Q: The target is a DUF3805 domain-containing protein from Gammaproteobacteria, possibly one domain of a longer chain, and the binder is a nanobody. Both are numbered sequentially from the first residue shown. What does the site look like, and how does the starting design sit on it?
Target sequence: MQMLETDWWTIELPPEWEAEQDDEVVVIEDEDGVSCIEISSLVREDGVVSDADLAGFSLDLREEGHTSRPVSVGAWRGELFVHDDAEHHWREWFLRQGGHFVYIAYHCLLEHKHMDDAAVDEILATLEPRNAA
Starting nanobody: QVQLQESGGGLVQAGGSLRLSCAVSGSPFNDVIMDWYRQAPGKQRELVASLSPLEDANYADSVKGRFTITRDNAKNTVYLQMNSLKPEDTAVYYCHAIIFEKYPRIIIKQYWGQGTQVTVSS

A model of the two together, with the target as the first chain:
Amino acid sequence: MQMLETDWWTIELPPEWEAEQDDEVVVIEDEDGVSCIEISSLVREDGVVSDADLAGFSLDLREEGHTSRPVSVGAWRGELFVHDDAEHHWREWFLRQGGHFVYIAYHCLLEHKHMDDAAVDEILATLEPRNAA
Amino acid sequence: QVQLQESGGGLVQAGGSLRLSCAVSGSPFNDVIMDWYRQAPGKQRELVASLSPLEDANYADSVKGRFTITRDNAKNTVYLQMNSLKPEDTAVYYCHAIIFEKYPRIIIKQYWGQGTQVTVSS
């Protein structure tokens, strides 16, 4: 396991998964190109990220007719949307802890659906918030 | 490009009222979280009010019951109505937007206005 550290969070990656920061998004892909994880984040240093904030962030998905279920990932709490489009399978998390918010999108081609679910779940279970001084 | 432009600041006597405006350009407004922050001299910037696209509002305890945040989606503008102003409300007030951009890649972006001064005299 290799640790990736950003200003706001850390995550552990198996050797076959590589990360690249592209603009304000961290993109994590397995070496076979089957699976892609994208992580965006923000911090409200003087407040908390609320359930109302998460609902606002996910408004477009709900207006498109997608539904969510409540989830916990380690210390993170929030919502998970699972859906397919014409080409890809998606798992999208909207998670909060204190003043931290992370958005996580997993996608793969439909033909690869569920192949990497366990690996993705194990990777995301290592996601920890980090408070930069 | 997204831009936020504040207006409505100024000098007001204690007990008075002001209405701040923040016009947002360069992005669809309906899906944006809008915040007002303030920063007094020598202090850290603090969240004053937040308004979700679903019209859920949150306020700092120090302004609750005195300040109201609203939005006008037709004008792409958020407002902060400030009533019963106190000298402690003296600060630079900043408009802040959180935008969830979804194409071609999903990115959370934050944008800040340049600030507008509010001064409350005793």

A: The site is mixed. Target residues L42, F57, F94, F101 and Y103 offer greasy and aromatic surface, A52, A55, G56 and L59 form a helical patch, and acids (D22, D23, E24, E38, E92, D60) surround them, with R44 as a basic exception. In the starting model, CDR3 does much of the work: I98 touches L42 and F57, F100 meets F94, F101 and Y103, I108 covers S40, L42 and F101, and R105 and K109 form salt bridges with D22 and D23. From CDR1, I33 reaches D53 and F57 while D35 pairs with R44. From CDR2, S50 hydrogen-bonds to R44, and P53 and L54 lie along the helical patch. Structures and outcomes alike are computed estimates, and no experiment has tested them.

Q: Start with a double variant: D35->H in CDR1 and I108->Y in CDR3. How does it do?

A: It comes out far behind in the prediction, so the template stays as it is. The model no longer places either new side chain with confidence, which leaves no new contacts to read. D35 had its salt bridge with R44, and I108 had S40, L42 and F101. Histidine lacks the negative charge that suits R44, which may be part of the cause, but the pair can't be split here.

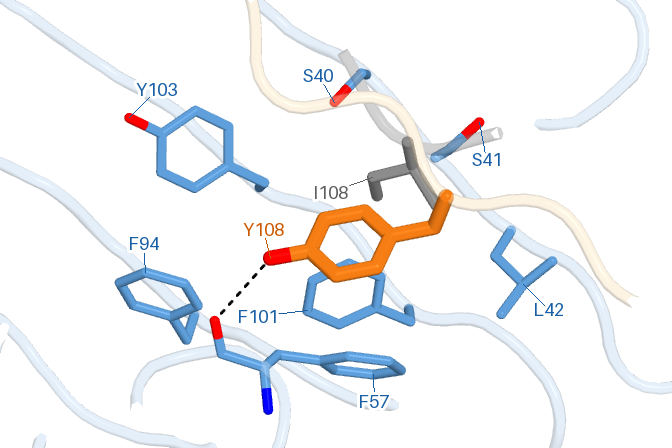
I108->Y, with the old side chain in gray, the new one in orange and target residues including L42, F101 and Y103 in blue. Only one of the repeated predictions is pictured each time, with dashes for its possible hydrogen bonds; the description keeps to bonds found in a majority of the models.

Q: Now S50->Y in CDR2, together with I108->Q in CDR3?

A: Again the variant lands far behind in the prediction, and the template is unchanged. S50 loses its hydrogen bond to R44 and I108 its contacts with S40, L42 and F101, since the model has no trustworthy placement for the replacements. Glutamine is polar where isoleucine met greasy surface, a plausible problem, though this pair alone can't show which mutation matters.

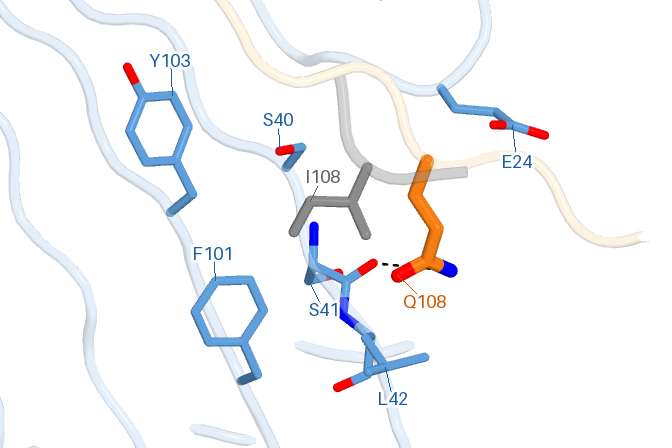
I108->Q beside target residues S40, L42, F101 and Y103.

Q: What about a small trim in CDR3, I98->V?

A: This one is predicted to be about level with the template, which is kept. V98 still touches L42 and F57, just as I98 did, and nearby Q110 picks up a contact with L42. Valine is only slightly smaller and just as greasy, which probably explains why so little changes.

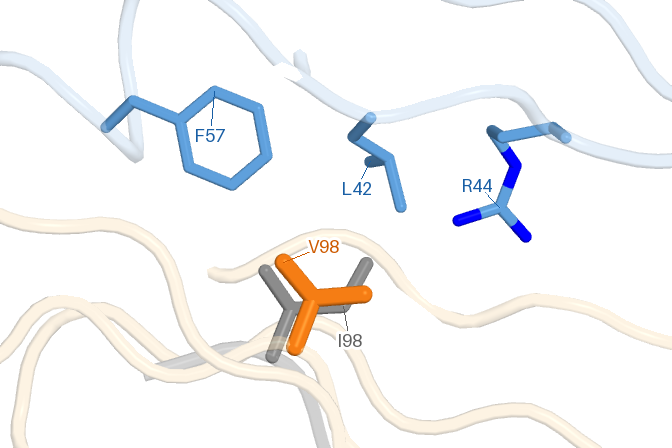
I98->V near target residues L42, R44 and F57.

Q: And F100->H, at the CDR3 position facing the target's aromatics?

A: The variant comes out behind in the prediction, and the template stays. F100 touches F94, F101 and Y103; H100 keeps only F94 and adds a hydrogen bond to the backbone of F57. Histidine is more polar than phenylalanine, so the new bond may not repay the lost aromatic contact.

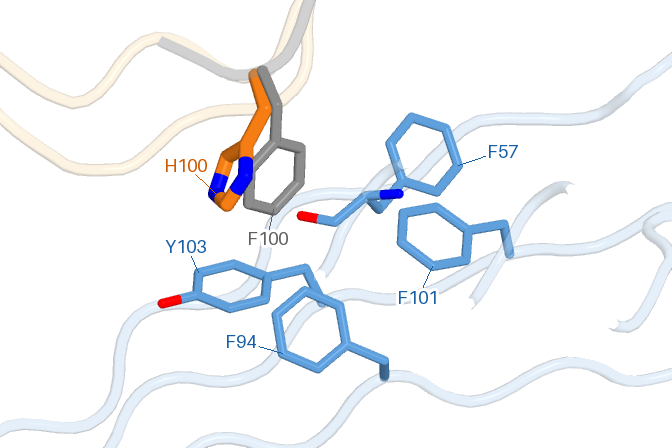
F100->H among target residues F57, F94, F101 and Y103.

Q: Same position, but a long, charged side chain: F100->R?

A: In the prediction it finishes about even with the template, which is retained. R100 also gives up F101 and Y103 and keeps F94, but it forms salt bridges with D60 and E92. That positive charge among acids probably offsets the lost aromatic contact. S52 also gains a contact with A52.

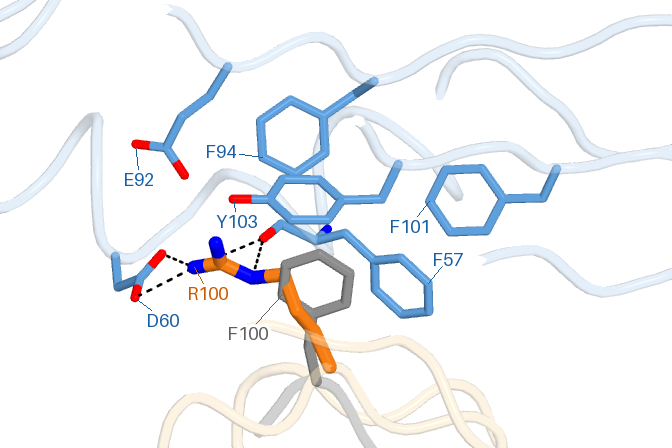
F100->R with target residues D60, E92, F94 and Y103.

Q: What does I108->Q do on its own?

A: By itself it falls far behind in the prediction, and the template stays. The contacts of I108 with S40, L42 and F101 give way to a side chain the model can't place reliably. So this mutation is enough to cause a large predicted loss without S50->Y, most likely because a polar side chain suits that greasy spot poorly. What S50->Y does remains unknown.

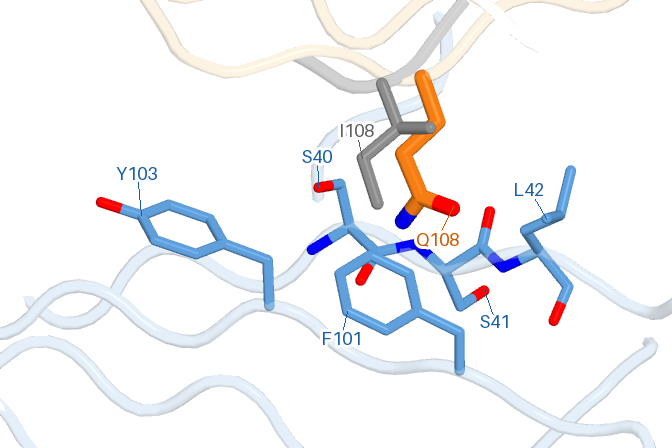
I108->Q on its own, near target residues S40, S41, L42, F101 and Y103.

Q: Two CDR2 mutations next, S50->I and S52->D?

A: Far behind, according to the prediction; the template holds. S50 hydrogen-bonds to R44, while S52 only grazes A52, and neither replacement is placed with confidence. Isoleucine's side chain can't form a hydrogen bond, so losing the link to R44 may hurt, but the share due to S52->D can't be separated.

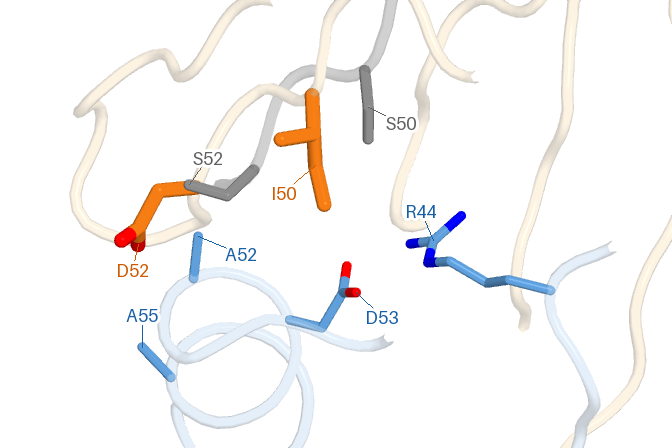
S50->I and S52->D near target residues R44, A52, D53 and A55.

Q: Then L54->T, also in CDR2?

A: The prediction puts this variant roughly level, and the template is kept. L54 touches A55 and L59; T54 keeps L59 and lets go of A55. Threonine is smaller and more polar, yet the contact with L59 seems to be enough here.

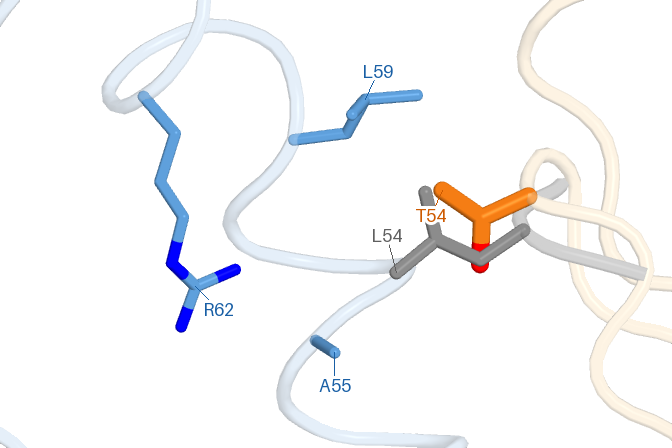
L54->T beside target residues A55, L59 and R62.

Q: What about V32->A in CDR1?

A: It comes out ahead in the prediction, and A32 joins the template. Neither V32 nor A32 has a steady contact with the target, so the contacts don't explain the gain.

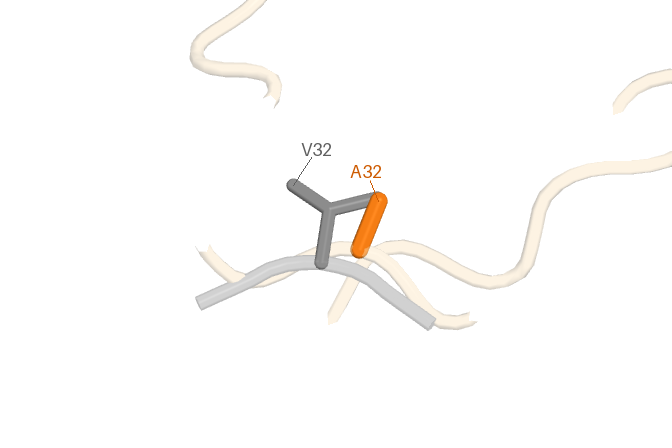
V32->A in CDR1, with no target residue close enough to be drawn.

Q: With A32 in place, how does K109->Y in CDR3 fare?

A: The variant drops behind in the prediction, so the A32 template stays. In this template K109 lies against E24; Y109 touches both D23 and E24 and hydrogen-bonds to D23. Even so, the mutation removes a positive charge beside two acids, which probably costs more than the new contacts return. Elsewhere, F100 loses F94, and a backbone hydrogen bond to S40 passes from I108 to I106.

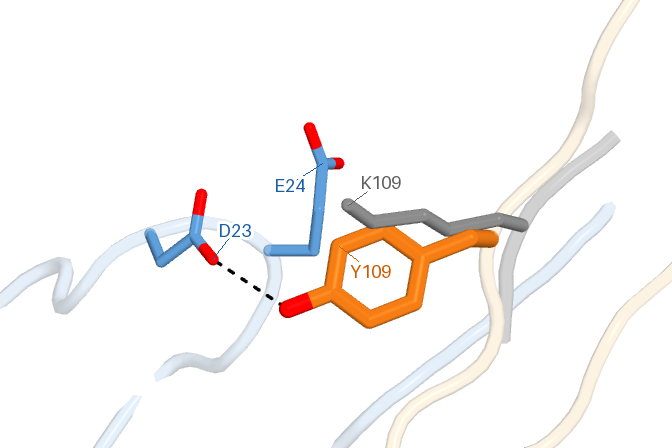
K109->Y beside target residues D23 and E24.

Q: Next, I33->F in CDR1 with L54->I in CDR2?

A: That pair is predicted to come out behind, and the template is unchanged. F33 keeps D53 and F57 and adds G56, while I54 keeps L59 but loses A55. The contacts don't account for the drop. L54->T lost A55 too and stayed level, which hints at I33->F, but isoleucine isn't threonine and the two mutations were never separated.

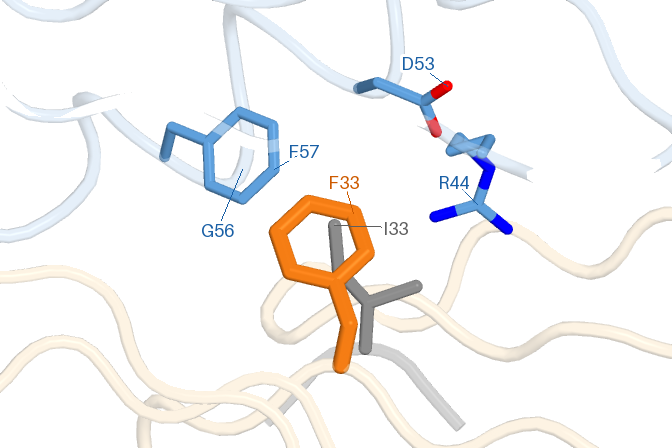
I33->F near target residues R44, D53, G56 and F57.

Q: And S52->T in CDR2 with I106->A in CDR3?

A: This variant comes out far ahead in the prediction, and both mutations enter the template. T52 still touches A52, and A106 still touches Y103, as their predecessors did. The changes lie nearby: R105 gains a salt bridge with E38, I108 gains F57, and F100 loses F57. Opposite charges meeting at E38 may help, but the contacts can't say which mutation earns the gain.

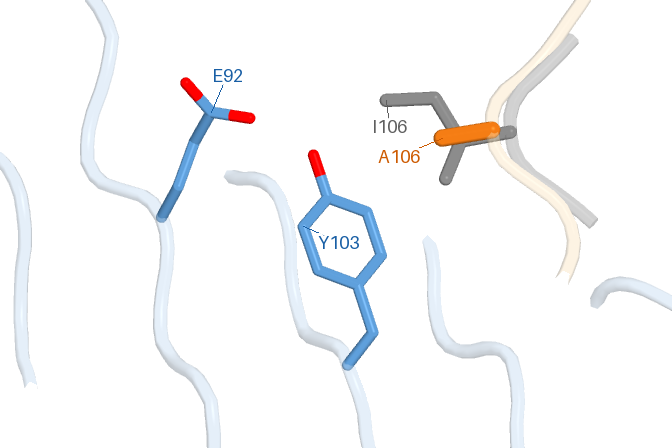
I106->A near target residues E92 and Y103.

Q: On that new template, F100->Y with K109->Y, both in CDR3?

A: The prediction has it far behind, and the template stays. F100 touches F94 and Y103; Y100 gives up F94, keeps Y103, reaches D60 and hydrogen-bonds to E92 and Y103. K109 only grazes E24, and Y109 sits more fully against it. Yet R45 loses E45, L47 loses its backbone hydrogen bond to D46, and I108 loses S40. Those losses may outweigh the gains, with the blame still shared between the two mutations.

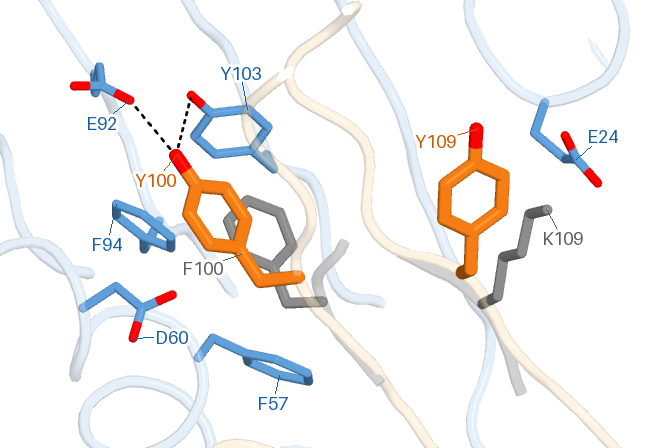
F100->Y and K109->Y, with target residues E24, E92, F94 and Y103.

Q: F100->Y again, now with P53->A in CDR2?

A: Also far behind in the prediction, with no change to the template. Y100 hydrogen-bonds to E92 and keeps Y103 but loses F94. A53 loses G56 and only skims L59. R105 gains a contact with E38, while I108 trades S40, S41 and L42 for Y103. Less cover over the greasy surface is a likely reason, but this pair doesn't say which mutation leads.

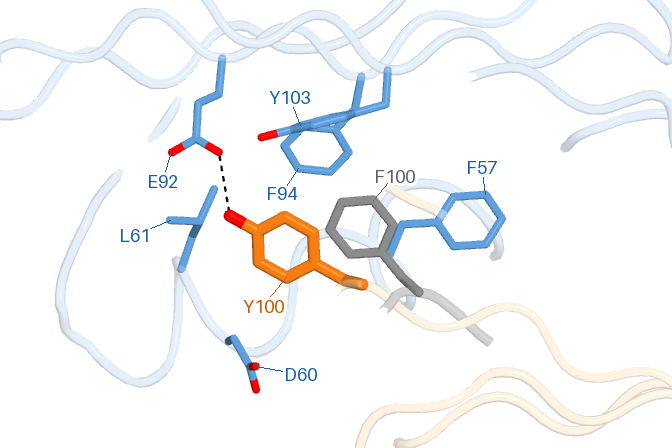
F100->Y among target residues F57, E92, F94 and Y103.

Q: And P53->A alone?

A: Alone it comes out behind in the prediction, though not as far as the pair, and the template stands. P53 touches G56; A53 loses that and barely reaches L59. Alanine is smaller and covers less, which probably matters more than the salt bridge K102 gains with D60. R45 also loses E45. The pair's larger drop suggests that F100->Y adds harm of its own, at least beside A53.

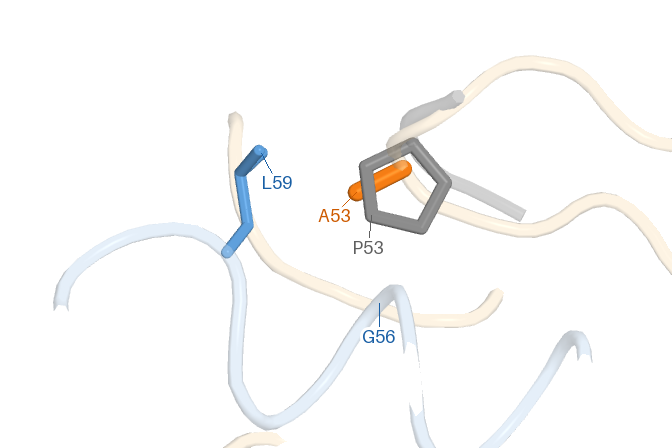
P53->A beside target residues G56 and L59.

Q: Which design is best overall, then?

A: The template carrying V32->A, S52->T and I106->A. It is predicted to come out far ahead of the starting design, with a confidently modeled interface.
Best design: QVQLQESGGGLVQAGGSLRLSCAVSGSPFNDAIMDWYRQAPGKQRELVASLTPLEDANYADSVKGRFTITRDNAKNTVYLQMNSLKPEDTAVYYCHAIIFEKYPRAIIKQYWGQGTQVTVSS

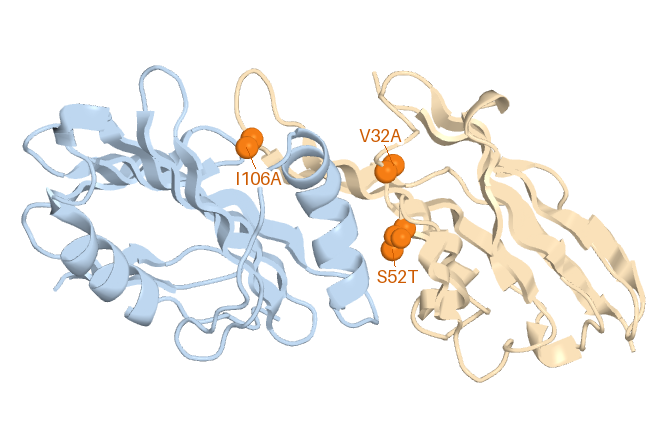
The whole final complex, target in pale blue and nanobody in pale orange, with the side chains that differ from the start as orange spheres.

Q: So what does this target want from a binder?

A: The predictions favor a greasy CDR3 core ringed by positive charge. Position 108 needs an aliphatic side chain against L42, F57 and F101: glutamine alone is heavily penalized, and tyrosine fails in company with D35->H. Position 98 accepts isoleucine or valine against L42 and F57. At position 100, phenylalanine is favored near F94 and Y103; arginine, tried only in the starting design, holds level by pairing with acids, histidine falls behind, and tyrosine does badly in both pairs tried.

Around that core, lysine is favored over tyrosine at 109, near D23 and E24. R105 pairs with D22 and E38 in the final model, and K102 with E92, though neither was varied. On the helical patch, proline is favored at 53, while 54 tolerates leucine or threonine. D35 and S50 both engage R44 and look worth keeping, but they were changed only in pairs. Alanine at 32 is favored for no visible reason, and T52 with A106 is favored only as a pair.

What to avoid, on these predictions, is a polar side chain at 108, trimming P53, or giving up the positive charge at 109. New hydrogen bonds are no guarantee either: H100 and Y109 each gain one and still come out behind.